The target is the ATP-dependent 23S rRNA helicase DbpA from Gammaproteobacteria, possibly just one domain of it. The site is a patch of helix with neighbouring strand and loops, and the binder is a 122-residue nanobody.

Target sequence: MIALHTGTPLEWVRATPLAGKATGVVPAAMVTLRIDGGKTDKLRPGDIVGALTGDAGLPAAAIGKIDVFARRSYVAVARGKADAALARLREGKIKNRRFRIQRI

Starting binder: QVQLVESGGALVQPGGSLRLSCAASGFTFEDDTYRWYRQAPGKEREWVAGIVKSTGKTSYEDSVEGRFTISRDDARNTVYLQMNSLKPEDTAVYYCTKVTYDPDIGRPLEYWGQGTQVTVSS

The predicted pose of the binder on its target:
Amino acid sequence: MIALHTGTPLEWVRATPLAGKATGVVPAAMVTLRIDGGKTDKLRPGDIVGALTGDAGLPAAAIGKIDVFARRSYVAVARGKADAALARLREGKIKNRRFRIQRI
Amino acid sequence: QVQLVESGGALVQPGGSLRLSCAASGFTFEDDTYRWYRQAPGKEREWVAGIVKSTGKTSYEDSVEGRFTISRDDARNTVYLQMNSLKPEDTAVYYCTKVTYDPDIGRPLEYWGQGTQVTVSS
Repeated sequence: MIALHTGTPLEWVRATPLAGKATGVVPAAMVTLRIDGGKTDKLRPGDIVGALTGDAGLPAAAIGKIDVFARRSYVAVARGKADAALARLREGKIKNRRFRIQRI
Repeated sequence: QVQLVESGGALVQPGGSLRLSCAASGFTFEDDTYRWYRQAPGKEREWVAGIVKSTGKTSYEDSVEGRFTISRDDARNTVYLQMNSLKPEDTAVYYCTKVTYDPDIGRPLEYWGQGTQVTVSS
């Protein structure tokens, strides 16, 4: 969806910044999802992208920065798509594995 | 520059088989994902199948699972869609797409081919 191409920097996602105000302002926020899995689970950014852009149908533009660490991973997604992304990841067979996912 | 060129679209009879190819050129990254989409006349594009380059993991839309197989030849940088047991409702323009993840950019970027026509009709 073109309206979701905010391109906003990820720094305000981690700082929990406000995306704007209600009147005449769209909350353009990306939200960050935390996946309790990472490199030790052989997760790569492509696995997360594949899970989100497949059956869940997220466009690539709705996916922001992805960080994969040893035991945790983070992915920014457009606010309007966050519920679908959570559901997909929790249902959740990223690499045939279930992971605990939370919004932060 | 990333380019994707699809080929192999044809007219086939119901129950037939067809193999689509997608030749990719340009930069590749281990975290690239490749997908096939299709668009039937008067309908929105829909996702069909996907493959993750680094792991080879595949996934399919429900109506094609068991009939279609996505695969990738890394040496040729080519993605395939083997379509078996074709039905009239599979008639569509098929698009190869790539979502690339360059660590320096830090977010996914999407590229599309021009499409190849598949028609299933008696």

Numbering runs sequentially along each chain, with no antibody scheme. At the outset, the binder's CDR1 sits by target Arg44 and Gly46, CDR2 by target Gly50 and Lys95, and CDR3 across target Pro45, Ala60, Ile63, Gly64 and Ile66. All structures and outcomes here are computed rather than measured, and real binding may differ.

## Mutant 1: P108Y

Pro108, in the binder's CDR3, rests on target Ala60 and Ile63. P108Y is predicted to impair binding, so the starting design remains the incumbent, the best so far. The mutant cannot be placed reliably on the target, perhaps because tyrosine is too bulky for the space proline occupies.

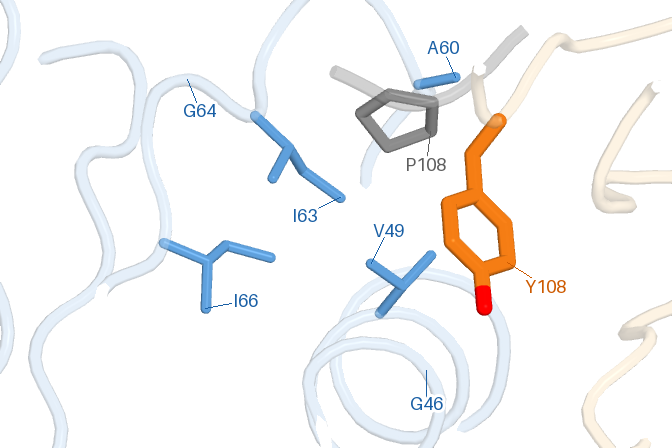
P108Y, with the old side chain gray, the new one orange, and target residues, including Val49, Ala60 and Ile63, blue. Dashes in these pictures mark polar contacts in a single prediction; the text counts only contacts that most of the models share.

## Mutant 2: V99Y/P108M

Binder Val99 and Pro108 both touch target Ala60, and the proline also meets target Ile63. Built from the incumbent, V99Y/P108M is modelled as a far weaker binder. No dependable pose emerges. Two larger side chains may crowd one patch, though neither can be blamed alone.

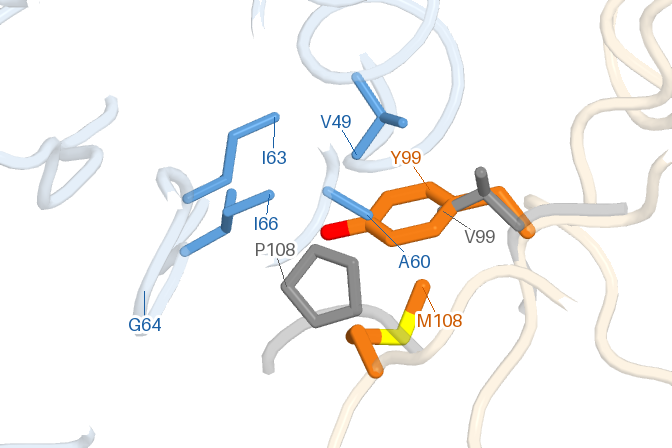
V99Y/P108M laid onto the earlier pose, near target Val49, Ala60 and Ile63.

## Mutant 3: T33F/R35V/K57Y/R107Q

Binder Thr33 grazes target Val49 and Gly50, and binder Arg35 grazes target Thr53. The binder's Lys57 has no steady partner, while its Arg107 lies on target Gly64. The combination is expected to be very detrimental to binding. Its placement is uncertain, leaving no contacts to show which edit is responsible.

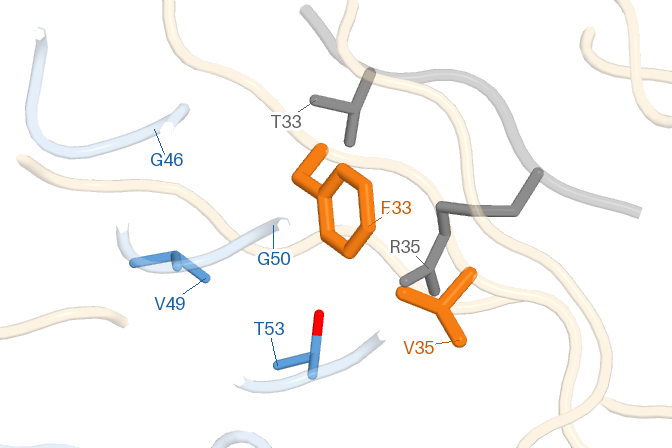
T33F and R35V beside target Gly46, Val49, Gly50 and Thr53.

## Mutant 4: V99I/R107Q

Binder Val99 contacts target Ala60, and binder Arg107 contacts target Gly64. Swapping in V99I/R107Q leaves predicted binding about equal, and the edits are not kept. Both contacts survive, and the isoleucine also reaches target Thr53. Binder Arg35 gains a hydrogen bond to that threonine's backbone, and binder Trp47 meets target Ala56, without evident benefit.

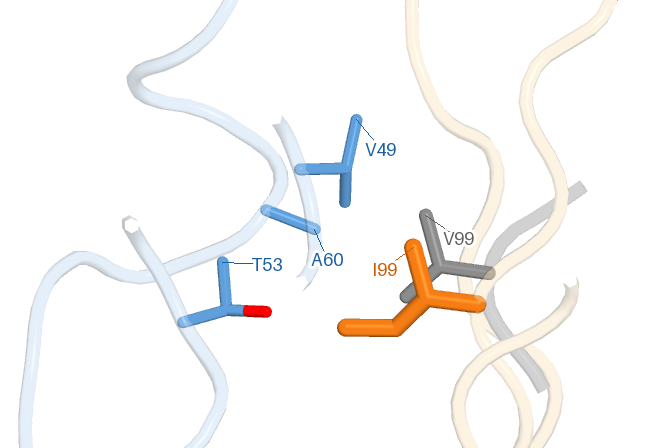
V99I beside target Val49, Thr53 and Ala60.

## Mutant 5: R35E/Y101L

Binder Arg35 only brushes target Thr53, whereas binder Tyr101 lies against target Pro45 and Ile66 and hydrogen-bonds to the latter's backbone. R35E/Y101L is predicted to impair binding severely. There is no trustworthy pose. Leucine lacks both ring and hydroxyl, a plausible cause, but the charge reversal could also contribute.

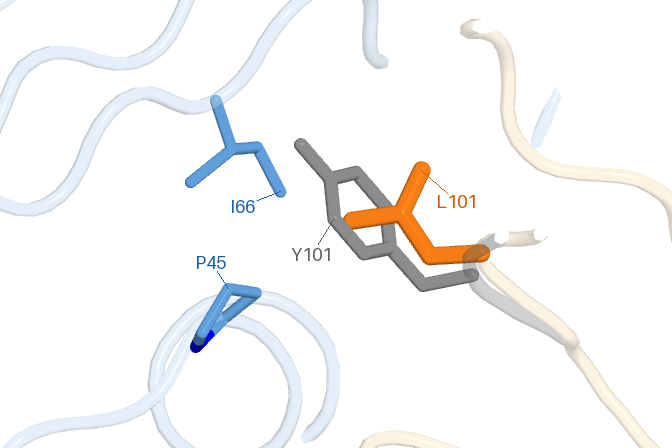
Y101L laid onto the earlier pose, with target Pro45 and Ile66.

## Mutant 6: R35Y

This edit replaces only binder Arg35, with its glancing contact to target Thr53. The R35Y mutant is modelled as the stronger binder and becomes the incumbent. The tyrosine packs against target Thr53 and Gly54, hydrogen-bonding to both backbones and the threonine side chain, while binder Trp47 picks up target Ala56. A rigid ring with a polar tip probably suits this loop's accessible backbone better than a flexible, charged chain.

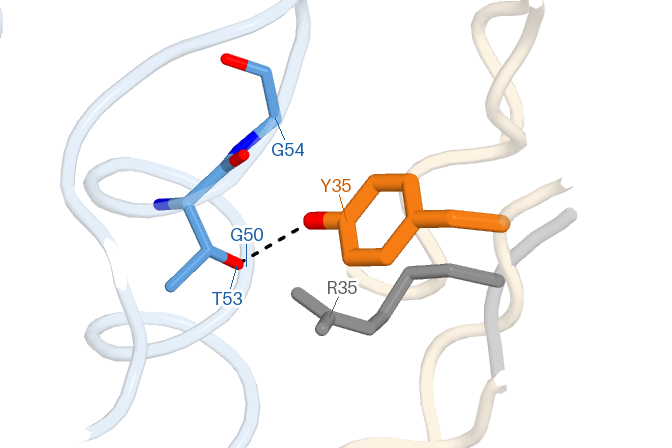
R35Y beside target Gly50, Thr53 and Gly54.

## Mutant 7: E110W

Glu110, late in the binder's CDR3, leans on target Ala60. Relative to the incumbent, E110W is expected to be detrimental to binding. Tryptophan touches the same alanine and finds no further partner for its large ring. The contacts do not explain the loss.

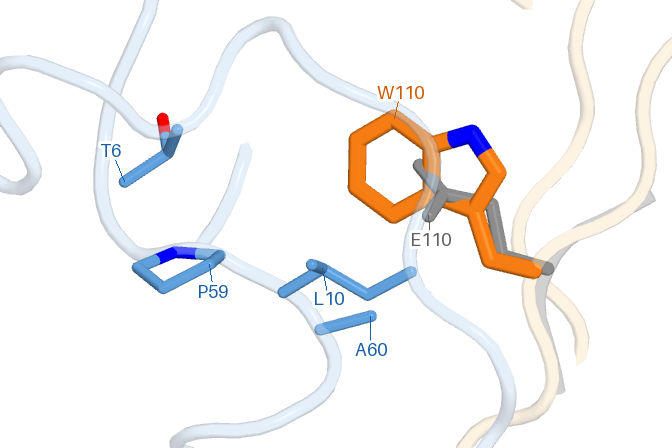
E110W, with the old binder laid onto the new pose, near target Thr6, Leu10, Pro59 and Ala60.

## Mutant 8: E30D

Glu30, in the binder's CDR1, forms a salt bridge with target Arg44. Swapping in E30D gives a stronger predicted binder, which is carried forward. The shorter acid hardly reaches the arginine, binder Trp47 moves from target Ala56 to Gly54, and binder Tyr101 loses a contact with target Val49. None of this obviously accounts for the gain.

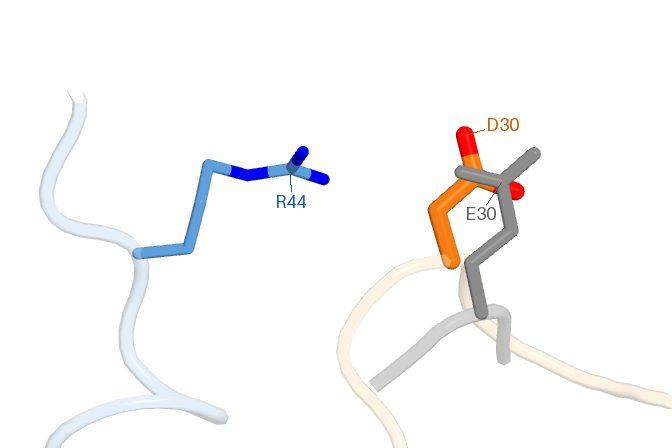
E30D beside target Arg44.

## Mutant 9: Y35Q/V52I/V99L/P108V

Binder Tyr35 engages target Thr53 and Gly54, and binder Val52 skims target Asp47. In the incumbent's model, binder Val99 and Pro108 both touch target Val49, the proline also meeting target Ile63 and Gly64. Together the edits are predicted to improve binding, and all are kept.

Glutamine retains a hydrogen bond to target Thr53, and isoleucine settles on target Gly50. Leucine spans target Val49 and Thr53, while valine covers target Val49, Ala60 and Ile63. Binder Arg107 also gains a hydrogen bond to the backbone of target Ala61. Better-fitting aliphatic packing is a reasonable explanation, but no single edit can take the credit.

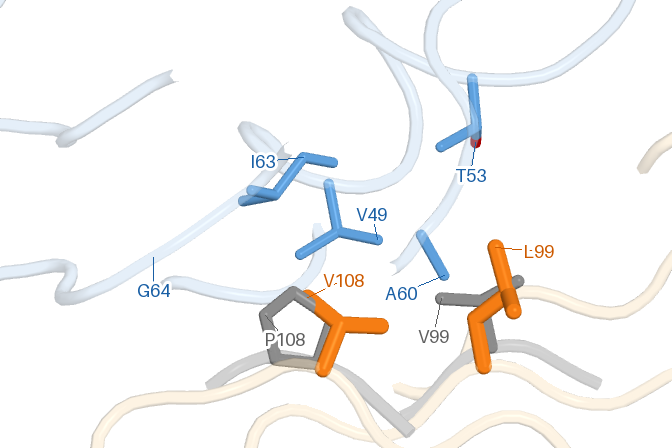
P108V and V99L among target Val49, Thr53, Ala60, Ile63 and Gly64.

## Mutant 10: T33I

Binder Thr33 sits loosely over target Gly46, Val49, Gly50 and Thr53. The T33I mutant is modelled as neither stronger nor weaker, and is set aside. Isoleucine packs against the first three, but binder Leu99 loses target Val49, and binder Trp47 trades target Gly54 for Ala56. The gains and losses may cancel.

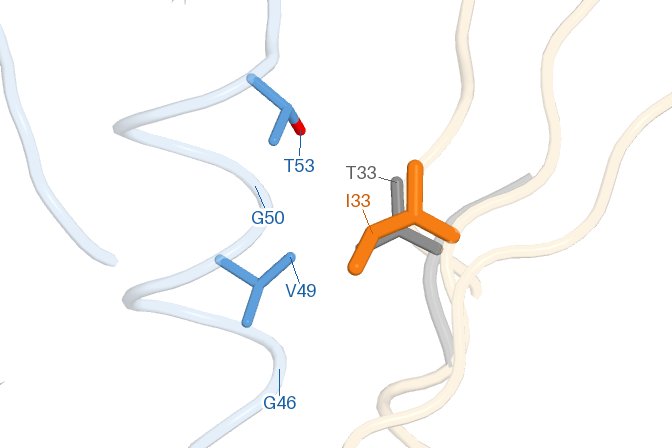
T33I beside target Gly46, Val49, Gly50 and Thr53.

## Mutant 11: T33V/Q35R/L99I/Y101F

Binder Thr33 skims the target helix, while binder Gln35 hydrogen-bonds to target Thr53 and binder Leu99 touches target Val49 and Thr53. Binder Tyr101 covers target Pro45, Lys65 and Ile66. This set is expected to be very detrimental to binding.

The pose shifts. Valine still only skims the helix, isoleucine keeps just target Thr53, and phenylalanine cannot hydrogen-bond to the backbone of target Ile66. Binder Asp31 and Gly106 lose their bonds to the backbone of target Gly46 and Lys65. New links, from binder Arg35 to the backbone of target Thr53 and Leu58 and from binder Lys57 to target Asp55, apparently fail to compensate.

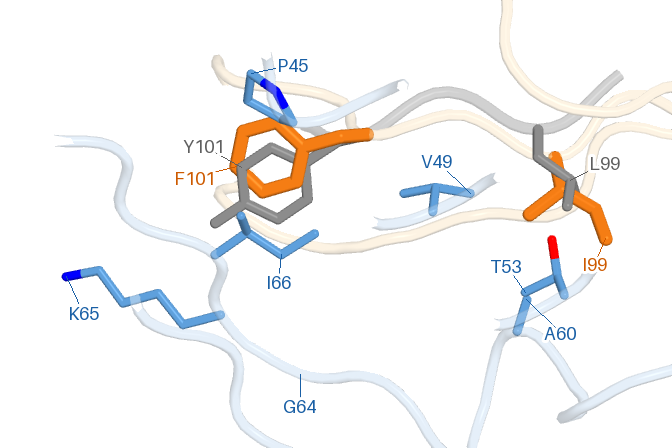
Y101F and L99I near target Pro45, Val49, Thr53, Lys65 and Ile66.

## Mutant 12: Y34F

Binder Tyr34 belongs to CDR1 but makes no consistent contact with the target. Swapping in Y34F leaves an about equally good binder in the prediction, and the incumbent stays. Phenylalanine finds no partner either, so the hydroxyl seems unimportant to the interface.

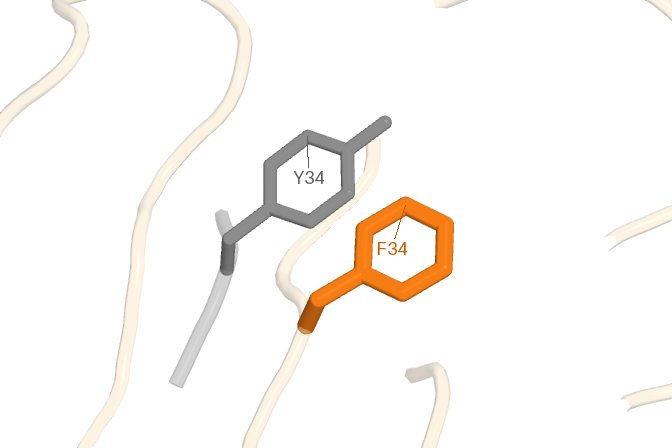
Y34F, with no target residue close enough to draw.

## Mutant 13: R107H

Binder Arg107 donates a hydrogen bond to the backbone of target Ala61. R107H is predicted to impair binding. Histidine loses that bond and merely brushes target Ile63, probably because it is too short to reach the same carbonyl.

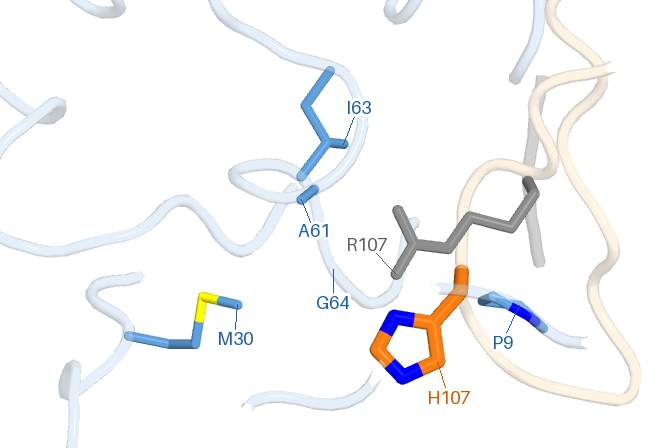
R107H near target Ala61, Ile63 and Gly64.

## Mutant 14: G106Y

Binder Gly106 pairs with target Lys65 through a hydrogen bond between their backbones. The G106Y mutant is computed to bind about as well as the incumbent and is not adopted. Tyrosine packs against the lysine instead, in what looks like an even exchange.

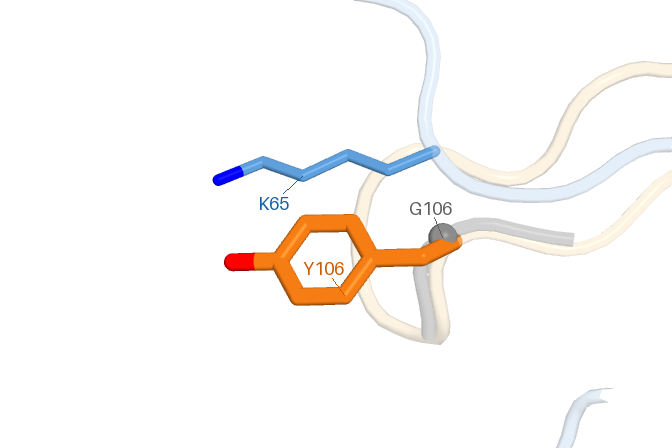
G106Y beside target Lys65.

## Mutant 15: T33I/K57S

Binder Thr33 lightly touches the target helix, while binder Lys57, in CDR2, now hydrogen-bonds to the backbone of target Lys93 and rests on target Asn96. T33I/K57S is expected to benefit binding and becomes the incumbent.

The pose shifts, with isoleucine seated on target Gly46, Val49 and Gly50. Serine has no steady partner, and binder Ile52 leaves target Gly50. Since T33I alone is neutral on the same background, K57S appears necessary for this gain. Releasing the lysine's hold may let the isoleucine settle better over the helix, where glycines allow a close approach.

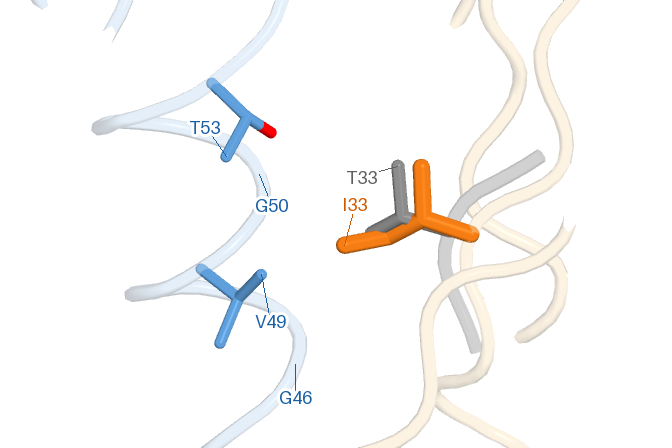
T33I with target Gly46, Val49, Gly50 and Thr53.

## Mutant 16: Y101N

Binder Tyr101 lies against target Pro45, Lys65 and Ile66, hydrogen-bonding to the backbone of the last. Swapping in Y101N leaves a far weaker predicted binder. No reliable pose remains, and here a single edit is responsible. Asparagine can form hydrogen bonds, but presumably lacks the reach and flat surface to bridge helix and strand.

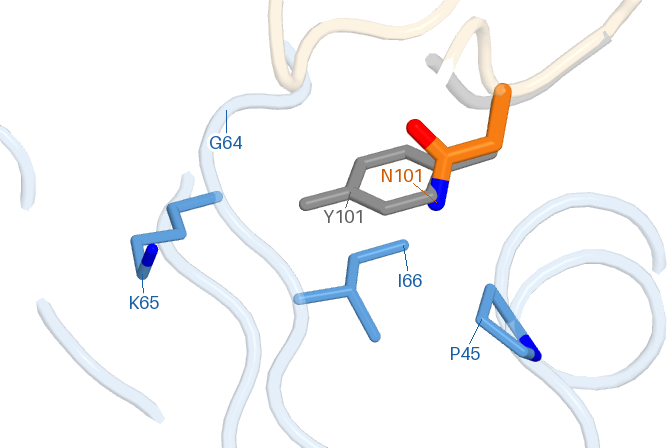
Y101N laid onto the earlier pose, near target Pro45, Gly64, Lys65 and Ile66.

## Mutant 17: I33T/V108P

These edits restore two starting residues. Binder Ile33 covers target Gly46, Val49 and Gly50, and binder Val108 covers target Val49, Ala60 and Ile63. I33T/V108P is predicted to impair binding.

Threonine keeps only target Gly50, proline misses target Ala60, and binder Arg107 loses its bond to target Ala61. Thinner packing and the lost bond probably outweigh new contacts from binder Ser54 to target Asp47 and binder Tyr101 to target Val49.

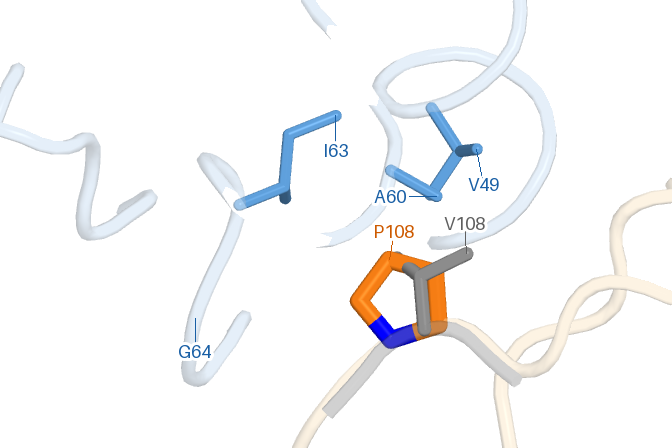
V108P beside target Val49, Ala60, Ile63 and Gly64.

## Mutant 18: I33M/Y101F/R107K/V108T

Binder Ile33 and Val108 share target Val49, while binder Tyr101 and Arg107 bond to the backbone of target Ile66 and Ala61, respectively. The mutant is modelled as much the weaker binder. It has no convincing placement. Losing the tyrosine hydroxyl and putting polar threonine on a nonpolar patch could both hurt, but the effects cannot be separated.

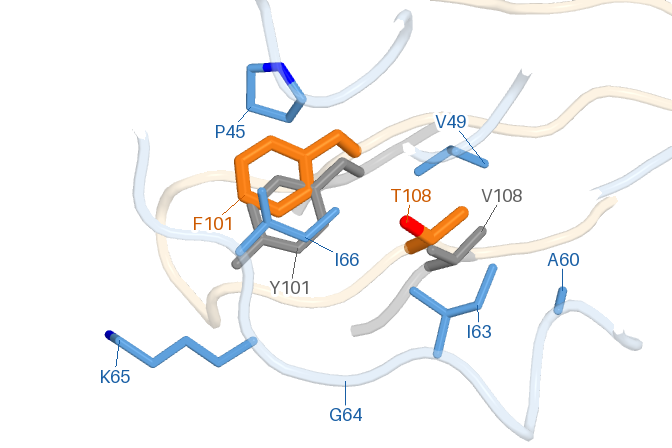
Y101F and V108T laid onto the earlier pose, near target Pro45, Val49, Ala60 and Ile66.

## Mutant 19: I33F/T55K/Y101V/R107W

Binder Ile33 sits on the target helix and binder Thr55 against target Lys95, with binder Tyr101 and Arg107 bonding to target backbone as before. These edits are expected to be highly detrimental to binding. The pose is again unresolved. Removing the tyrosine may suffice, although two bulky rings and a lysine beside a lysine could add to the cost.

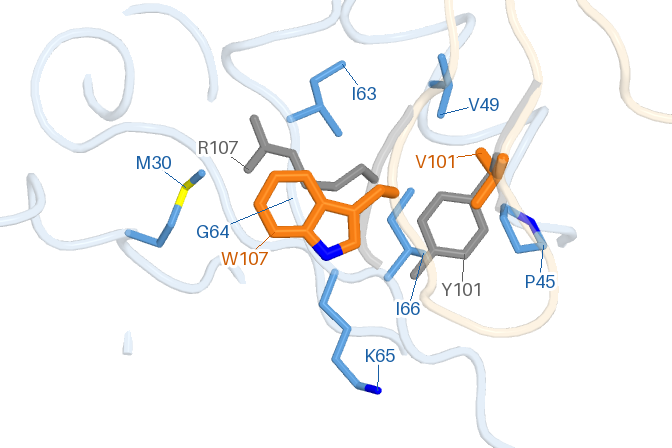
R107W and Y101V laid onto the earlier pose, near target Pro45, Ile63, Lys65 and Ile66.

## What the predictions favor

The overall best is mutant 15, carrying E30D/T33I/R35Q/V52I/K57S/V99L/P108V. It is predicted to bind far better than the start, with a confidently modelled interface.

Final binder: QVQLVESGGALVQPGGSLRLSCAASGFTFDDDIYQWYRQAPGKEREWVAGIIKSTGSTSYEDSVEGRFTISRDDARNTVYLQMNSLKPEDTAVYYCTKLTYDPDIGRVLEYWGQGTQVTVSS

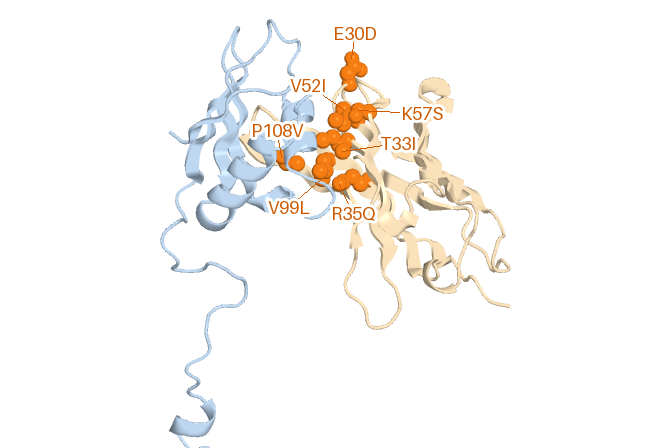
The whole final complex, with the target pale blue, the binder pale orange, and side chains that differ from the start as orange spheres.

The predictions favor medium-sized aliphatic side chains around target Val49, supplied by binder Ile33, Leu99 and Val108, although these arrive in combined edits. Around them, binder Asp31, Tyr101, Gly106 and Arg107 hydrogen-bond to target backbone. The tyrosine has the clearest support, since every mutant replacing it is predicted to bind far more weakly.

At the rim, the models favor binder Asp30, which in the final complex forms a salt bridge with target Arg44. They also favor a neutral hydrogen-bonding residue, tyrosine or glutamine, at binder position 35, and a small serine at 57 alongside Ile33. Binder Trp47 and Thr55 add packing on the target's loops.

They disfavor tyrosine at binder position 108, histidine at 107 and tryptophan at 110, and less certainly aromatics at 33 or 99. This target appears to reward close aliphatic fit and preserved bonds to its backbone more than added bulk.